Designing a helical minibinder against azurin

Target, azurin from Gammaproteobacteria: MKFLYCGCLLLILIPSNVYADSCNIEVKVGDNMNFVPTALEVSATACKTVTINLTHTGTFPRNAMGHNWVLSTTENAQATAQDGWSAGLENQYLKSGDPRVIASTKIIGGGEGDSVSFNLSDLKVGGDYTFFCSFVGHFAMMQGKFTIIE

Starting binder: ESKEEKFKRKLEEVKEKDPEMAEELVELGKTALYVVKAMGGEEFLEFFLEKMKEQFKFLFKDEKKFSEEEIKEIFEIYKEFVEEKFRER

Folding the sequences together gives this model.
């Protein structure tokens, strides 16, 4: 009598994404004009490409409480954000082709998500980087540190 | 005069000194109306205005065209405009 057939193979084939990946980072934003977390740390040894998965956990629409995740050097962050306000929501409140933007998501509203991937090879371990929301009026409350360690 | 007319008049004063700042304030006013429409009640309004107070400090932080007193006055006029729109909804 043979004891092992069909049932075991179905369980093995389904969980293809059951693993921890420190290079895929979850960031939450909401109606309180906030990032969770406000500090991100990545290892350049563990990660060549970083993916930011942004989720808006609030309920307010994009035109009222829209948020994005924008990465720049800290030196450039405030000017990049403020210079984009006149570009309007349709341009993600960013100057078109702004070279100060290292990476950015779209602006999303409540219940939405967006992701961005970028290479750490263009950045420096121990460099001074800030992530922020470029939506008009959000910069003061919505910024955080992006740190690259070995 | 309505609080909206007072805000528009203040925007014209700002525009004479700094046209780019005036455009930014127009956008802040526009998006605040969408927030007022979306918000639940007065508790969120108070929270929102406290956060916008922080933004106003950053908005004028490195400029020498506006005194601290002028910046406070501009924010109070903005706040009163937003409060008026909340009461009208």
């Amino acid at each position: 009598m043979k004891f092992l057939y069909c049932g075991c193979l179905l369980l093995i084939l389904i969980p293809s994404n059951v693993y921890a990946d420190s290079c895929n980072i979850e960031v939450k934003v909401g109606d309180n004009m906030n990032f969770v977390p406000t500090a991100l740390e990545v290892s350049a040894t563990a990660c060549k490409t970083v993916t930011i998965n942004l989720t808006h956990t609030g309920t307010f629409p994009r035109n009222a409480m829209g948020h994005n995740w924008v990465l720049s050097t800290t030196e450039n962050a405030q000017a990049t954000a403020q210079d984009g306000w006149s570009a309007g929501l349709e341009n993600q409140y960013l100057k078109s082709g702004d070279p100060r933007v290292i990476a950015s998501t779209k602006i999303i509203g409540g219940g939405e998500g967006d992701s961005v991937s970028f290479n750490l090879s263009d950045l420096k371990v121990g460099g001074d980087y800030t992530f922020f929301c470029s939506f008009v009026g959000h910069f003061a409350m919505m910024q955080g540190k992006f740190t690259i360690i070995e | 005069e309505s609080k909206e007319e007072k805000f528009k008049r203040k925007l014209e004063e700002v525009k004479e000194k700094d046209p780019e700042m005036a455009e930014e304030l127009v956008e802040l006013g526009k998006t605040a109306l969408y927030v007022v429409k979306a918000m639940g009640g007065e508790e969120f309004l108070e929270f929102f205005l406290e956060k916008m107070k922080e933004q106003f400090k950053f908005l004028f932080k490195d400029e020498k065209k506006f005194s601290e007193e002028e910046i406070k006055e501009i924010f109070e006029i903005y706040k009163e405009f937003v409060e008026e729109k909340f009461r009208e909804r």

The site is a largely nonpolar patch of azurin loops and short helices, with F60 and A64 toward one end, M33 and V136 in the middle, and W85 and A140 toward the other. The binder covers it with its second and third helices and the loop between them. All structures and binding outcomes here come from a model, and none is measured. Each variant is compared with the parent sequence, meaning the best design so far.

Take L28V with K51A. The pair is predicted to hurt binding badly. In the parent, binder L28 rests against target V136, and binder K51 lies along target M33 and M141. The variant cannot be placed reliably. Both mutations shorten a side chain, so lost nonpolar cover is a plausible cause.

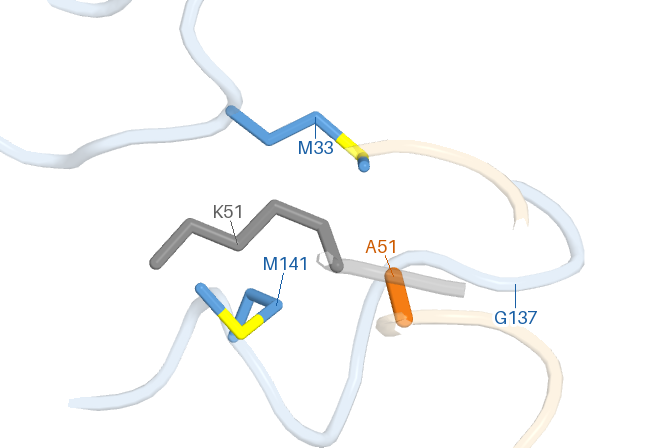
K51A near target M33, G137 and M141, with the old side chain gray, the new one orange and target residues blue. The close-ups each come from a single predicted structure, whose polar contacts are dashed; the description keeps to bonds found in a majority of the models.

The predicted outcome of E27S with Y34I is a large loss. Binder E27 ordinarily hydrogen bonds to target Y93 and touches V136, while binder Y34 leans on target N63 and A64. Serine has less reach and isoleucine has no polar group, but with no dependable model of the complex, neither can be singled out.

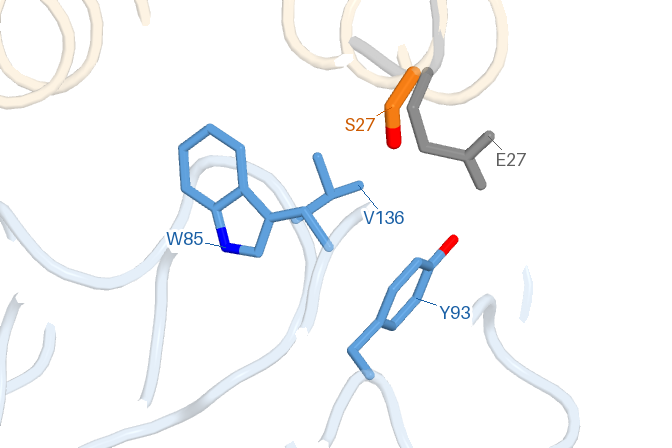
E27S with target W85, Y93 and V136, the variant laid onto the parent's pose.

If M21L and M39H are made, the binder is expected to bind better. Binder M21 only grazes target Q82, and leucine makes no consistent contact. In the binder's loop, H39 settles against target F60, which methionine hardly reached, and binder F58 gains contact with target Q78. A ring meeting a ring may explain the gain, although H39 is not tested alone. Both mutations enter the parent sequence.

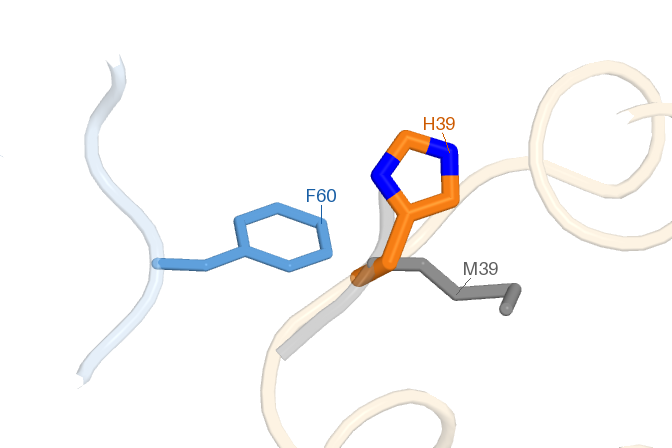
M39H beside target F60.

Carrying E23K and Q55M, the modelled complex appears less stable than the parent's. Binder position 23 just brushes target S86 either way. Binder Q55 contacts target W85, G137 and A140 and hydrogen bonds to the backbone of F139 and A140, whereas methionine keeps only G137. It has no amide to offer that backbone, a likely cost that a new hydrogen bond from binder E20 to target S86 does not offset.

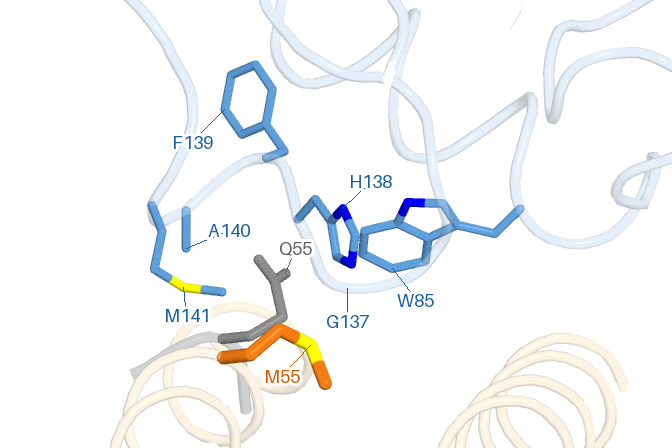
Q55M among target W85 and the stretch from G137 to M141.

Consider F47L with F48M, both in the binder's third helix. Predicted binding suffers heavily. Binder residue 47 leaves target N32 for M141, and residue 48 trades firm contact with target M33 and M65 for a glancing touch of M33 and M141. The binder shifts, picking up contacts with target N32 and W85 but losing those of its second helix with Y93 and N63. The two rings may be what holds it in register.

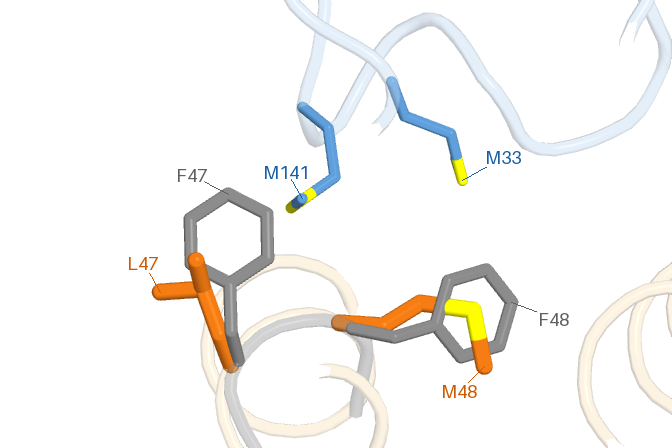
F47L and F48M near target M33 and M141, the old binder laid onto the new pose.

For A38F with L59V, the computed result is a steep drop in binding. Binder A38 fits against target F60, but the much larger phenylalanine meets P61 instead. Binder V59 still touches target W85, yet the backbone hydrogen bond from this position to Q82 disappears. Contacts with target Y93 and D31 also go, suggesting a disturbed fit across the site.

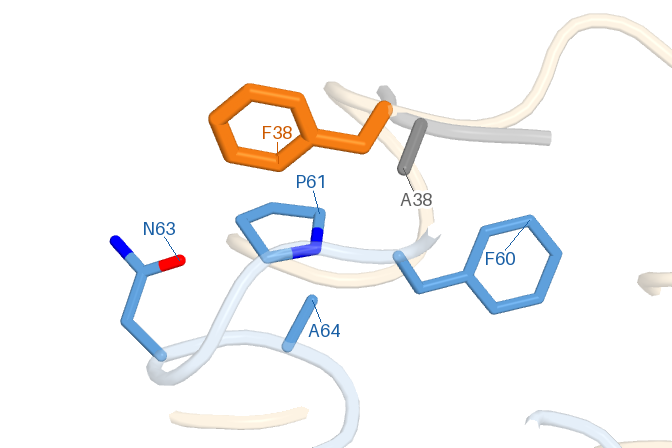
A38F with target F60, P61, N63 and A64.

With F44Y and L59I, the binder is predicted to bind far worse. Binder Y44 keeps target D31 and F60 and adds a hydrogen bond to the D31 backbone. Binder I59, like valine, retains target W85 but loses the backbone bond to Q82, and binder Q55 packs less closely at target A140. Both replacements for L59 branch next to the backbone, which may suit this helix poorly.

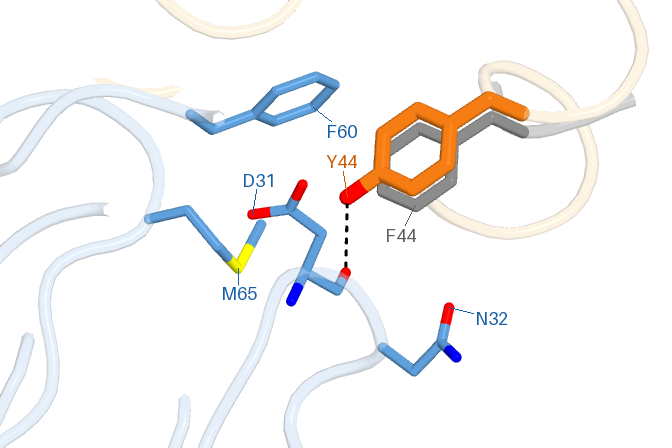
F44Y among target D31, N32, F60 and M65.

A complex carrying E24T and A38K appears much less stable in the prediction. Binder E24 and A38 normally touch target W85 and F60 respectively, and the variant finds no convincing placement. Threonine removes a charge and is a weaker helix former. Lysine, like phenylalanine, may be too large for position 38.

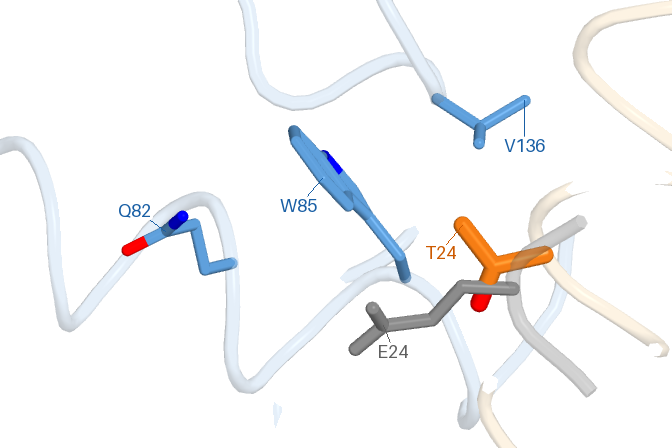
E24T near target Q82, W85 and V136.

Now take M52L with Q55R. The pair sharply weakens predicted binding. The parent has binder M52 against target M33, and binder Q55 bonded to the backbone of target F139 and A140. The variant's position is too uncertain to read contacts from. Arginine can donate hydrogen bonds, but its length and charge may not suit the space glutamine fills, and leucine could also contribute.

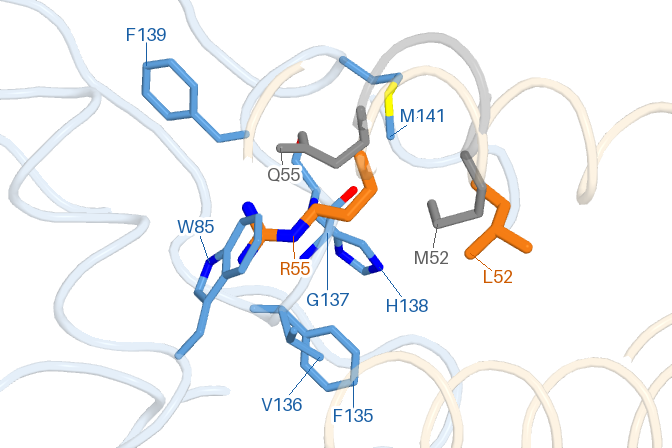
Q55R and M52L with target W85, F135 to F139 and M141, the variant laid onto the parent's pose.

The outcome of L21M with Y34N is a predicted improvement. Binder position 21 returns to methionine, with no lasting target contact before or after. Binder N34 keeps tyrosine's contacts with target N63 and A64 and adds a hydrogen bond to the N63 backbone, while binder Q55 loses touch with target W85. The new bond, which isoleucine could not supply, is the likeliest benefit. Both mutations are carried forward.

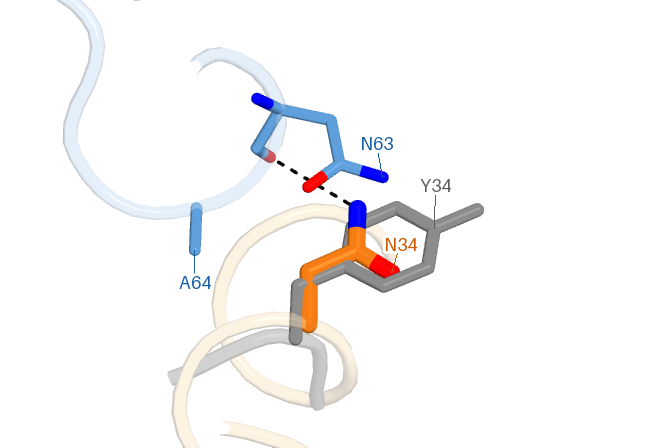
Y34N beside target N63 and A64.

If F44M and F58D are made, expected binding is far worse. In the parent, binder F44 sits among target D31, F60 and M65, and binder F58 covers target Q78, F139 and A140. The model yields no trustworthy complex for the variant. Losing a ring at one end of the interface and putting a charge against nonpolar surface at the other could each be costly.

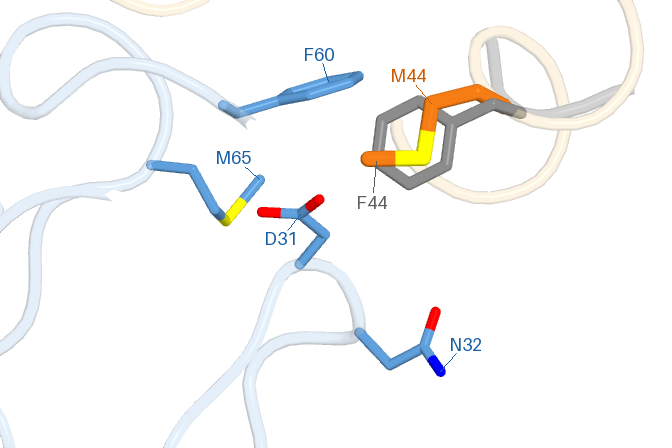
F44M with target D31, N32, F60 and M65, the variant laid onto the parent's pose.

With E24D and F58L, the predicted complex looks more stable. Binder D24 stays against target W85 and hydrogen bonds to Q82, as E24 did in the starting design but not in the parent. Binder L58 keeps target Q78, F139 and A140, so a ring seems unnecessary there. Binder L28 gains target W85, binder F48 gains M33, and binder E20 no longer sits near the like charge of target D83. These changes may outweigh binder E27 losing target Y93. The pair joins the parent sequence.

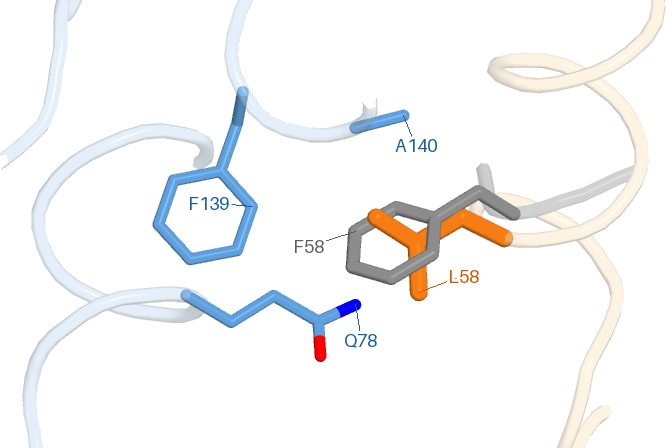
F58L against target Q78, F139 and A140.

Consider L28E with Q55W. Predicted binding falls a long way, and the binder has no dependable placement. Glutamate puts a charge where binder L28 meets target W85 and V136. Tryptophan puts a bulky ring where binder Q55 fits by target G137 and bonds to the A140 backbone. Either could account for the loss.

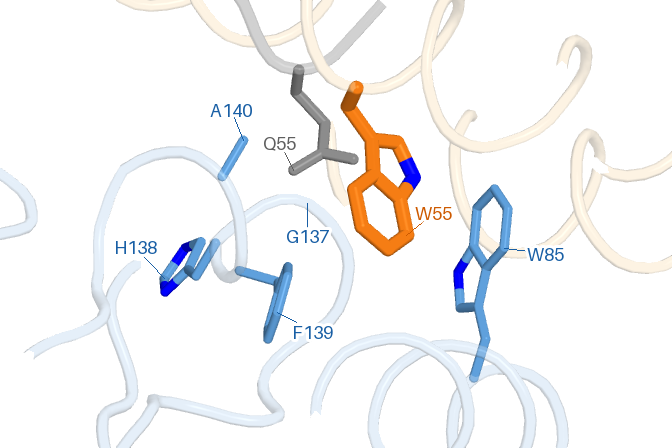
Q55W among target W85 and G137 to A140.

The computed outcome of F44Y with F48Y is essentially no change. Binder Y44 again bonds to the target D31 backbone, and target M65 passes from it to binder Y48, which also keeps M33. Bonds to target Y93 and the F139 backbone return, while binder D24 loses target Q82 and binder L28 loses W85. Tyrosine looks tolerable, hinting that L59I drove the earlier F44Y loss, though the parents differ. The parent stays.

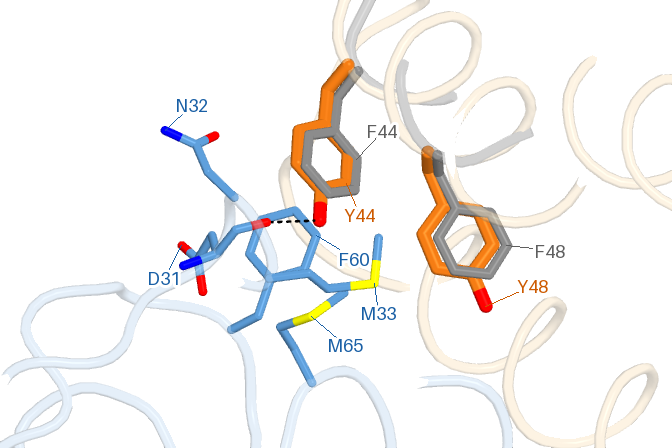
F44Y and F48Y with target D31, N32, M33, F60 and M65.

Given L28M and L58V, the binder is expected to bind about equally well. Binder M28 only skims target V136 and G137, and binder V58 swaps leucine's packing for a backbone hydrogen bond to target Q78. Binder E27 regains target Y93, but D24 loses its bond to target Q82 and E20 again nears target D83. The contacts do not explain why thinner packing costs so little. Neither mutation is kept.

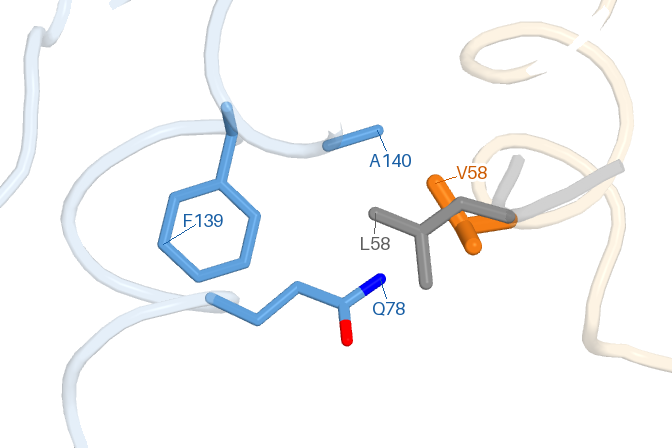
L58V near target Q78, F139 and A140.

Carrying L59E and K61R, the modelled complex appears less stable. Binder L59 now only brushes target Q82, whereas E59 hydrogen bonds to it and touches W85. Binder residue 61 loses its faint contact with target Q78. Binder E27 recovers target Y93, but binder D24, L28 and M52 lose target Q82, W85 and M33 respectively. The glutamate may displace existing contacts more than it adds to them.

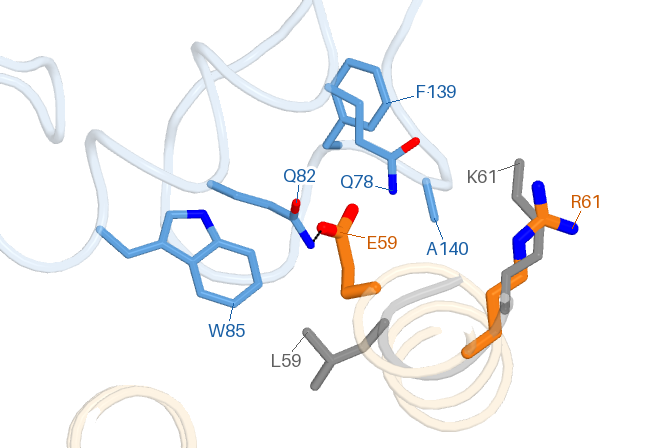
L59E and K61R near target Q78, Q82, W85, F139 and A140.

The best design overall carries E24D, Y34N, M39H and F58L. It is predicted to bind far better than the starting binder, and its interface is modelled with confidence.

Final binder: ESKEEKFKRKLEEVKEKDPEMAEDLVELGKTALNVVKAHGGEEFLEFFLEKMKEQFKLLFKDEKKFSEEEIKEIFEIYKEFVEEKFRER

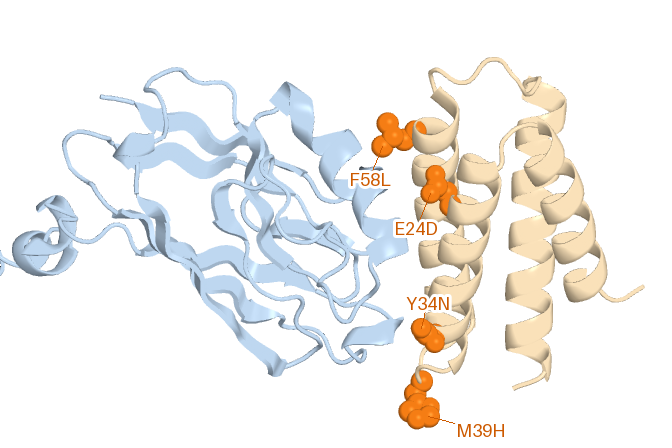
The final complex, with the target pale blue, the binder pale orange and the side chains that differ from the start as orange spheres.

The predictions favor a nonpolar center with short polar side chains around it, though paired mutations make each preference an inference. On the binder, keep aromatic rings at 44, 47 and 48, facing target F60, N32 and M33, with tyrosine tolerated at 44 and 48. Keep leucine or methionine at 28 by target V136, and leucine at 58 by target F139 and A140, where valine is also tolerated. Binder K51 and M52 cover target M33 and are best retained. Binder T31 and V35 also contact the target but are untested.

Among the binder's polar positions, the models favor Q55 and N34 for bonding to the target backbone at A140 and N63, and D24 for target Q82. Near target F60 they favor a small A38 and a histidine at 39. Avoid acidic residues at binder 28 and 58, bulk at 38, and replacing Q55 or L59, since every such variant is predicted to bind worse. An added hydrogen bond does not ensure a predicted gain, so judge it alongside what the rest of the interface loses.